Researcher: Our target is a cobalamin B12-binding domain-containing protein from Pseudomonadota: MSAQQRRIRVLMGKPGLCGHDRGIALVVMALRDAGMEVIYSGRHNSPESLVEVALQEDVDVLGVSILSGGHLGLCERIARLLRERNVDDIVFLAGGFIPPEDIPQLKAMGVREVFRDDARLEDIVRFVEKAARERVAA
The starting antibody Fv is: VH: EVQLVESGGGLVQPGGSLRLSCEASEIILGGRGMNWVRQAPGKGLEWVSIIRRGDRTKYADSVKGRFTISRDNSKNTMYLQMNSLRAEDTAVYYCARIELLSDDDFWGQGTLVTVSS VL: QSVLTQPPSVSAAPGQKVTISCSGSSSNSGLVYVSWYQQLPGTAPKLLIYDDDKRRSGIPDRFSGSKSGTSATLGITGLQTGDEADYYCGTLDLSLGRYVFGGGTKLTVL

Co-folded model of the target and the binder:
Amino acid sequence: MSAQQRRIRVLMGKPGLCGHDRGIALVVMALRDAGMEVIYSGRHNSPESLVEVALQEDVDVLGVSILSGGHLGLCERIARLLRERNVDDIVFLAGGFIPPEDIPQLKAMGVREVFRDDARLEDIVRFVEKAARERVAA
Amino acid sequence: EVQLVESGGGLVQPGGSLRLSCEASEIILGGRGMNWVRQAPGKGLEWVSIIRRGDRTKYADSVKGRFTISRDNSKNTMYLQMNSLRAEDTAVYYCARIELLSDDDFWGQGTLVTVSS
Amino acid sequence: QSVLTQPPSVSAAPGQKVTISCSGSSSNSGLVYVSWYQQLPGTAPKLLIYDDDKRRSGIPDRFSGSKSGTSATLGITGLQTGDEADYYCGTLDLSLGRYVFGGGTKLTVL
């Protein structure tokens, strides 16, 4: 009986009111080039939709890119929804225009790591691989 | 090829119990959501239950409190324990992987449960 | 009660086109990632369309899906007698946090 290998599954979303897709598209492509299964949420970017899709598809990582401000509110809503559903096996990541002084509060909410707009693609890929493997193994 | 094979259906009296099994080959059940979907004779599809990674479960209101979904990853098998069965539970029960954003969608052949005096 | 409404039946002659609709019950629940299934008599459902308009590998291009607002449509062109089946839409219901099916549409090819 052959074994079927399970790839790391990532849901990438862009909550809020941002029309710029170029940065998140590059991250999506870099993750896919690294062999991950990446779902881009497209038009379904509300915190509620992102969490429900992440649960339905059993993603390992939920990443959100926030360029329009409101990151504290949007990430708080996502983190609260995950806690209400007793989800502790999805790695929650945030990126975009995030002031450094807000990073501690985001991590206190449950954001595992924050990638500001100057993060390198290879660093994002490496972190996602490591974090997903740690969560899947646990 | 991926195969999902249901078993455990049969005839049972109202108030009785049955346990359905879904054995998978060529696909690993752990780590992805697995569903039970039923279809009463001549009726449409009705979603019944899901077990997700971390053994997170949900149930349709019509079965909540009476049915319990579970799985044994060492046997690559999903189960549906059905208690306090009613005539309206009569249906073909399918196990299925349903995915929103990929064509990784698989269904078994179904197993018939008949609840009748 | 089904949150997704489909016509109970549709019919058309071989070679023609039909459409089958799937409507959500409210704008708040919307249609999130619509799938379409074909169920031939005596068989399990078979996925045709996922993610609103993506065909499953191996499904002919005469089957198509589209979505607008709270409504989705399955289109079938070049009808064949083998297309006679029941057709179901399915989606994630955000308010219930679970998957739901439409009531089904019986397609008759005359």
């Amino acid at each position: 009986m052959s074994a079927q290998q399970r790839r790391i599954r990532v849901l990438m979303g862009k909550p809020g009111l941002c029309g710029h897709d170029r940065g998140i598209a590059l991250v999506v492509m870099a993750l896919r080039d690294a062999g991950m299964e990446v779902i881009y949420s497209g038009r379904h970017n509300s915190p509620e939709s992102l969490v429900e899709v992440a649960l339905q598809e059993d993603v390992d990582v939920l990443g959100v890119s926030i360029l329009s401000g409101g990151h504290l509110g949007l990430c708080e809503r996502i983190a609260r929804l995950l806690r209400e559903r007793n989800v502790d096996d999805i790695v929650f990541l945030a990126g975009g225009f995030i002031p450094p002084e807000d990073i501690p509060q985001l991590k206190a909410m449950g954001v595992r790591e924050v990638f500001r707009d100057d993060a390198r693609l290879e660093d994002i890929v490496r972190f996602v691989e490591k974090a997903a493997r740690e969560r899947v193994a646990a | 090829e991926v195969q999902l094979v249901e078993s455990g259906g049969g005839l049972v009296q109202p108030g009785g119990s049955l346990r359905l099994s879904c054995e998978a080959s060529e696909i690993i059940l752990g780590g992805r959501g697995m569903n039970w979907v039923r279809q009463a004779p001549g009726k449409g599809l009705e979603w019944v239950s899901i077990i997700r990674r971390g053994d997170r479960t949900k149930y349709a209101d019509s079965v909540k409190g009476r049915f319990t979904i579970s799985r044994d990853n060492s046997k690559n098998t999903m189960y549906l324990q059905m208690n306090s069965l009613r005539a309206e539970d009569t249906a073909v029960y399918y196990c299925a992987r349903i995915e929103l954003l990929s064509d990784d969608d698989f269904w078994g052949q179904g197993t018939l449960v008949t609840v009748s005096s | 009660q089904s949150v997704l409404t489909q016509p109970p039946s549709v019919s058309a002659a071989p070679g023609q086109k039909v459409t089958i609709s799937c409507s959500g019950s409210s704008s708040n629940s919307g249609l999130v990632y619509v799938s379409w299934y074909q169920q031939l008599p005596g068989t399990a459902p078979k996925l045709l369309i996922y993610d609103d308009d993506k065909r499953r590998s191996g499904i002919p291009d005469r089957f198509s899906g589209s979505k607008s607002g709270t409504s989705a449509t399955l289109g079938i062109t070049g009808l064949q007698t083998g297309d006679e089946a029941d057709y179901y839409c399915g989606t994630l219901d955000l308010s219930l946090g679970r998957y739901v099916f439409g009531g089904g549409t019986k397609l008759t090819v005359l």
How does it sit?

Modeller: Every structure and binding outcome here is a prediction from modelled complexes, not a measurement. Numbering is sequential along each chain; residues marked heavy or light are the antibody's, the rest the target's. The heavy loops surround Q56, E57 and D58, with salt bridges out to R9, E37, D60 and D89. The light chain rests on H44, E52 and V53.

Researcher: What does heavy G31D, in CDR-H1, do?

Modeller: It scores level with the starting design, which remains the baseline. Glycine only grazes R6 and D58; aspartate packs against R6 without forming a salt bridge.

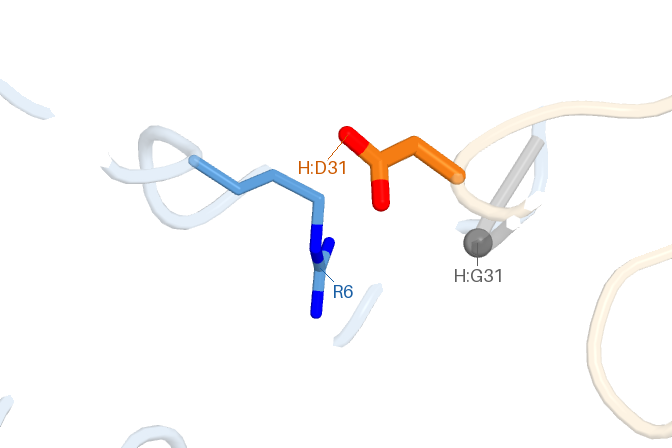
Heavy G31D beside R6, with the old side chain gray, the new one orange and target residues blue. Dashes in these pictures mark polar contacts in a single prediction; the text goes by what most predictions agree on, which may be fewer bonds.

Researcher: And heavy R32E, next door?

Modeller: That swap is computed to be strongly unfavorable, with no reliable pose. Despite their like charge, arginine packs against R6 and R9, while bonding to the R7 backbone and pairing with E37. Glutamate probably cannot replace those bonds and may repel E37.

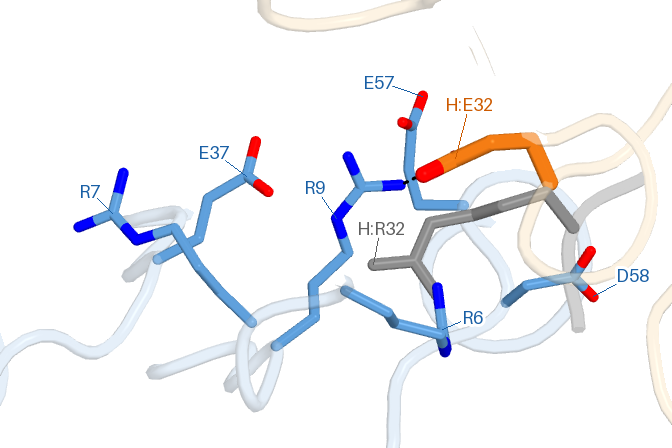
Heavy R32E with R6, R7, R9, E37, E57 and D58.

Researcher: What about light Y33Q+Y99H, in CDR-L1 and CDR-L3?

Modeller: The pair scores below the baseline. Light Y33 hydrogen-bonds to the S41 backbone and packs on H44 and V53; glutamine merely brushes I39 and Y40. Light H99 gains a bond to Q56, but the pose shifts, and heavy R52 and heavy L100 lose contacts.

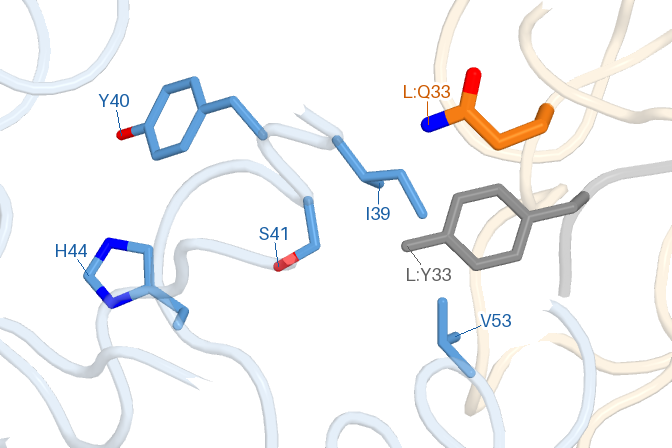
Light Y33Q with I39, Y40, S41, H44 and V53.

Researcher: Light Y33A alone?

Modeller: It is also computed to be unfavorable. Alanine makes no lasting contact, and heavy R52 loses its bond to Q56. Tyrosine's reach and ring seem to matter.

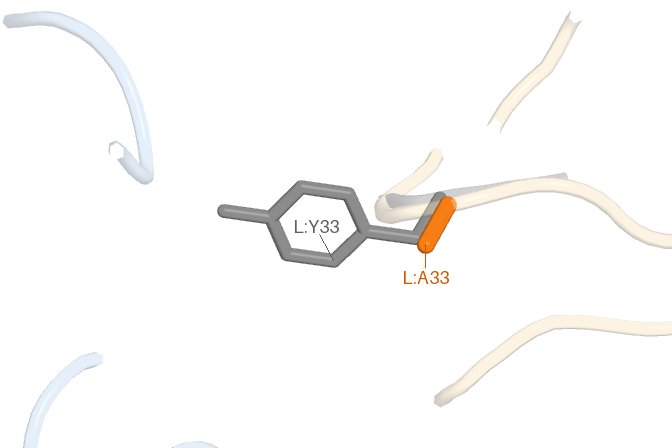
Light Y33A, with the old binder laid onto the new pose and no target residue close enough to draw.

Researcher: How about heavy K58E, in CDR-H2?

Modeller: This scores above the baseline and replaces it. Lysine has no stable partner, whereas glutamate forms a salt bridge with R85. That pairing apparently outweighs light Y33 losing its S41 backbone bond and heavy R52 nearing the like-charged R85.

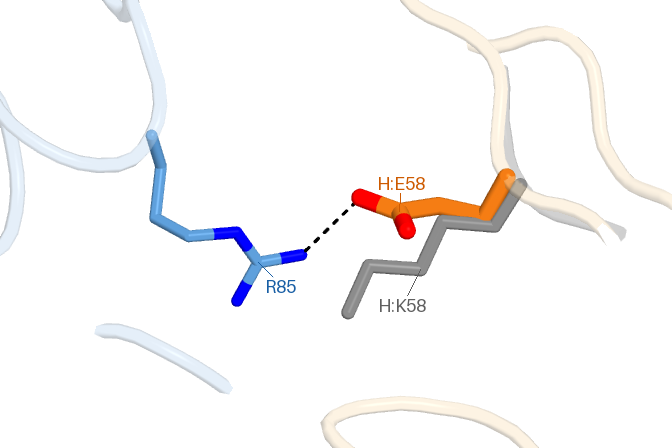
Heavy K58E with R85.

Researcher: Next, heavy G31W+R52I, in CDR-H1 and CDR-H2?

Modeller: The round is computed to be unfavorable. Tryptophan adds packing along Q4, Q5 and R6. Isoleucine packs on L55 and D58 but cannot make arginine's hydrogen bonds to Q56 and the L55 backbone, a plausible cost.

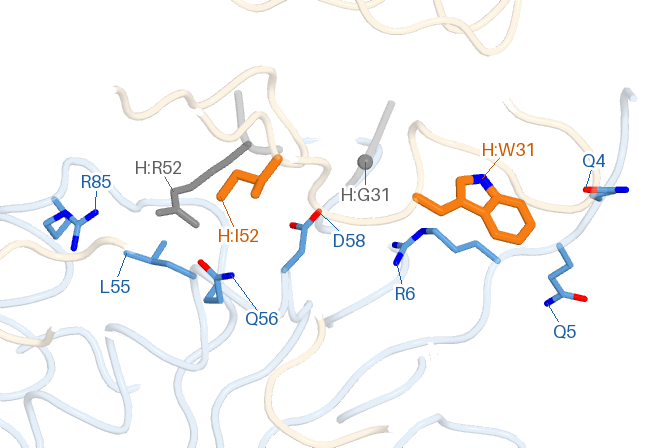
Heavy G31W+R52I with Q4, Q5, R6, L55, Q56, D58 and R85.

Researcher: Heavy I28Y+E58Y, in the same loops?

Modeller: Together they score far below the baseline, leaving no trustworthy pose. Heavy I28 only skims Q4, while heavy E58 supplies the charge for R85, which tyrosine lacks. That loss may not explain so large a drop.

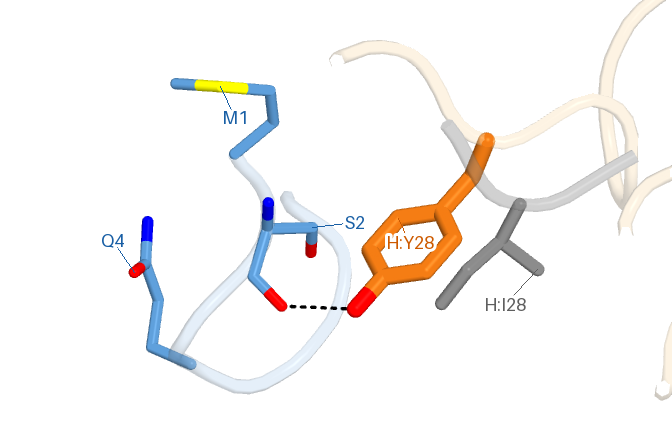
Heavy I28Y with M1, S2 and Q4.

Researcher: Suppose we take heavy I28Y + light L94F, the latter in CDR-L3?

Modeller: That scores below the baseline. Tyrosine just brushes M1, and phenylalanine packs on S49 and E52 as leucine does, so the contacts leave the decline unexplained. A pose survives, hinting that heavy E58Y contributes to the previous collapse.

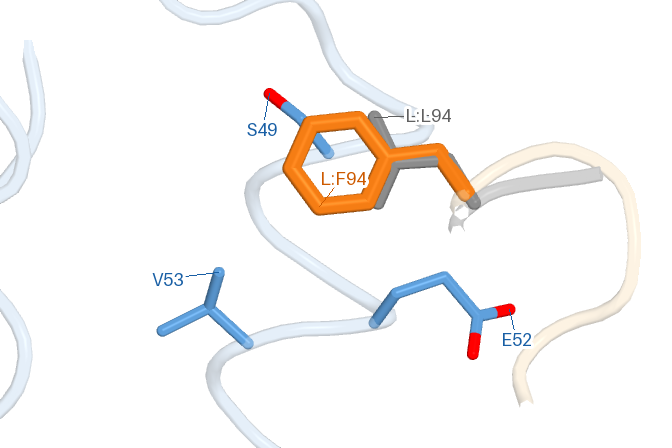
Light L94F with S49, E52 and V53.

Researcher: And heavy R52I+L100N, reaching into CDR-H3?

Modeller: It is computed to be unfavorable. Isoleucine again forfeits arginine's hydrogen bonds. Asparagine adds a bond to E57 and touches V53, but gives up leucine's packing on Q56 and E57. The heavy E58 bridge to R85 also disappears. Neither swap can be blamed alone.

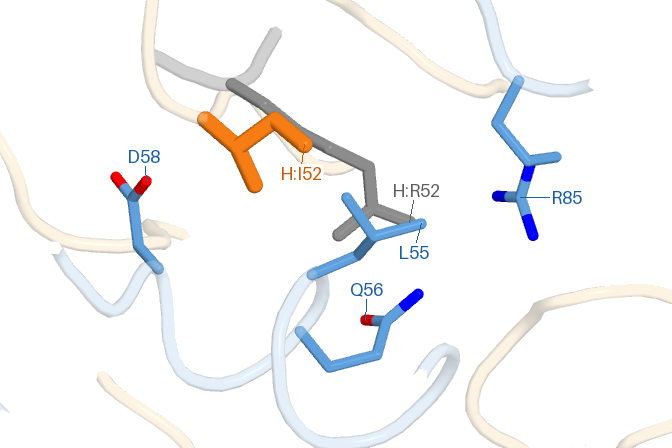
Heavy R52I with L55, Q56, D58 and R85.

Researcher: What of heavy R53S + light V32L, in CDR-H2 and CDR-L1?

Modeller: Computed to be favorable, this becomes the baseline. Serine surrenders arginine's salt bridges with D60 and D89, but avoids the like-charged R6 and hydrogen-bonds to D58 and R135. Leucine, longer than valine, turns glancing contact into packing on H44 and S49. Either swap could be responsible.

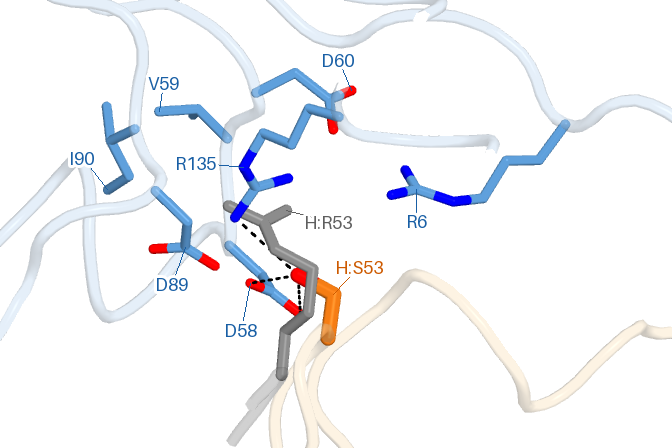
Heavy R53S with R6, D58, V59, D60, D89, I90 and R135.

Researcher: Then heavy R56E + light Y33W, in those same loops?

Modeller: The result scores far below the baseline. Heavy R56 pairs with D58 and D89; glutamate loses both bridges and is probably repelled there. Tryptophan still packs on H44 and V53 but loses tyrosine's bond to S41 and packing on R43.

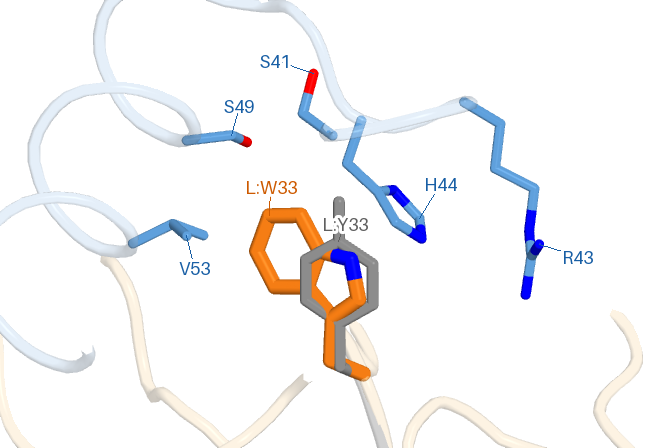
Light Y33W with S41, R43, H44, S49 and V53.

Researcher: Light Y33P by itself?

Modeller: Proline is computed to be strongly unfavorable. Of tyrosine's partners it retains only H44. Light L32 and light L92 lose packing, and light D51 loses its R43 salt bridge, suggesting that the rigid residue disturbs its surroundings.

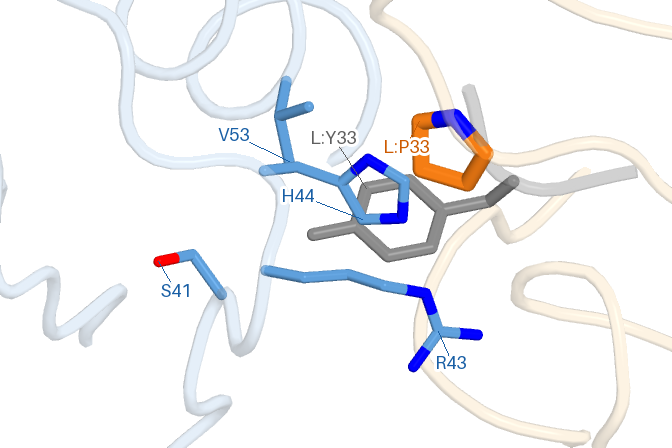
Light Y33P with S41, R43, H44 and V53.

Researcher: How does heavy G30N + light D51Q fare, in CDR-H1 and CDR-L2?

Modeller: It scores below the baseline. Asparagine loses glycine's faint touch on R6, and neutral glutamine drops the R43 salt bridge, perhaps the greater cost. Light L32 and light Y33 also stop packing on H44.

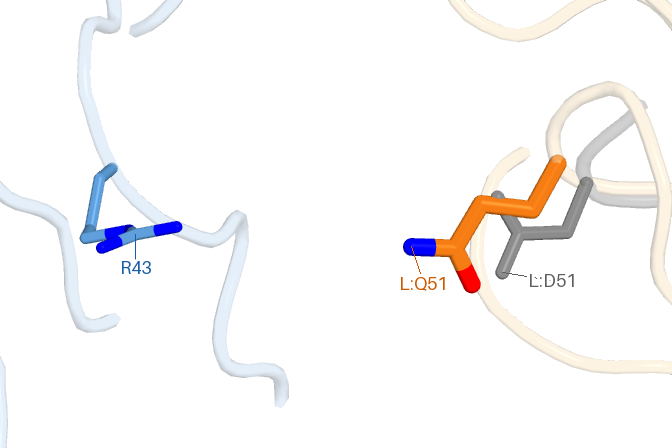
Light D51Q with R43.

Researcher: Heavy G33R + light L32F, in CDR-H1 and CDR-L1?

Modeller: This is computed to be highly unfavorable, and no dependable pose emerges. Heavy G33 bonds to D58 through its backbone, and light L32 fits against H44 and S49. Either bulkier replacement might crowd the interface.

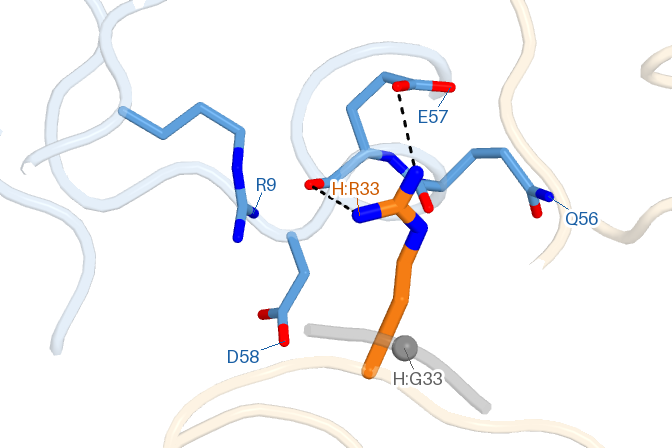
Heavy G33R with R9, Q56, E57 and D58.

Researcher: And heavy G33A+R56Q, in CDR-H1 and CDR-H2?

Modeller: The pair scores above the baseline and is kept. Alanine preserves the backbone bond to D58 and adds packing there, while heavy R32 gains a bond to the D58 backbone. Glutamine trades arginine's salt bridges for a hydrogen bond to D89, still packs on V87, and removes a positive charge near R135. The two swaps' contributions cannot be separated.

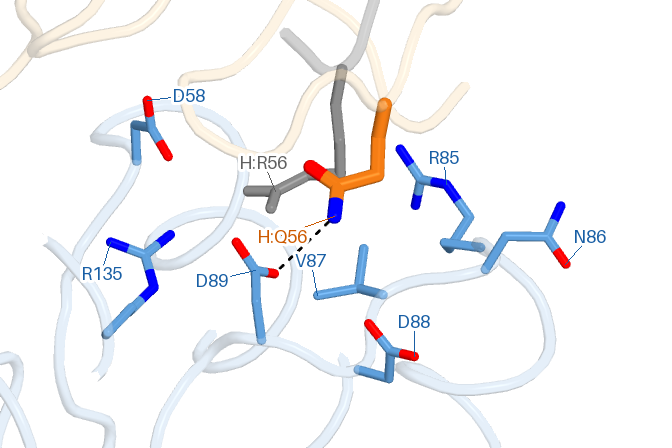
Heavy R56Q with D58, R85, N86, V87, D88, D89 and R135.

Researcher: Which design comes out best overall?

Modeller: The one carrying heavy G33A+R53S+R56Q+K58E and light V32L, which scores far above the start, with a confidently predicted interface: VH: EVQLVESGGGLVQPGGSLRLSCEASEIILGGRAMNWVRQAPGKGLEWVSIIRSGDQTEYADSVKGRFTISRDNSKNTMYLQMNSLRAEDTAVYYCARIELLSDDDFWGQGTLVTVSS VL: QSVLTQPPSVSAAPGQKVTISCSGSSSNSGLLYVSWYQQLPGTAPKLLIYDDDKRRSGIPDRFSGSKSGTSATLGITGLQTGDEADYYCGTLDLSLGRYVFGGGTKLTVL

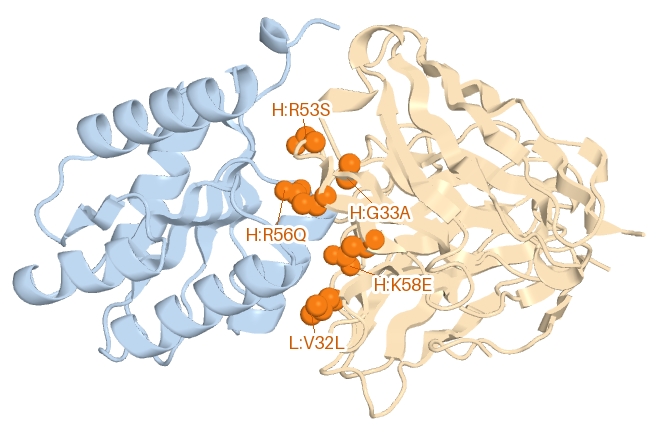
The final complex, with the target pale blue, the binder pale orange and side chains that differ from the start as orange spheres.

Researcher: So what does this target want?

Modeller: The predictions favor surrounding D58 with hydrogen bonds and close packing, from heavy R32, small heavy A33, heavy R52 and short, polar heavy S53. Where D58 and D89 lie near R135, they lean toward neutral polar residues such as heavy S53 and heavy Q56, though both arrive in paired swaps. Acids suit the target's outlying arginines: heavy E58 for R85, light D51 for R43 and the unvaried heavy E99 for R9. The S41, H44 and V53 patch prefers light Y33, offering both ring and hydroxyl, with light L32 alongside, while heavy L100 covers Q56 and E57.

They argue against reversing heavy R32's charge or replacing light Y33 with alanine or proline. More tentatively, avoid an acid at heavy 56, removing heavy R52's hydrogen bonds, and bulk at heavy 33 or light 32.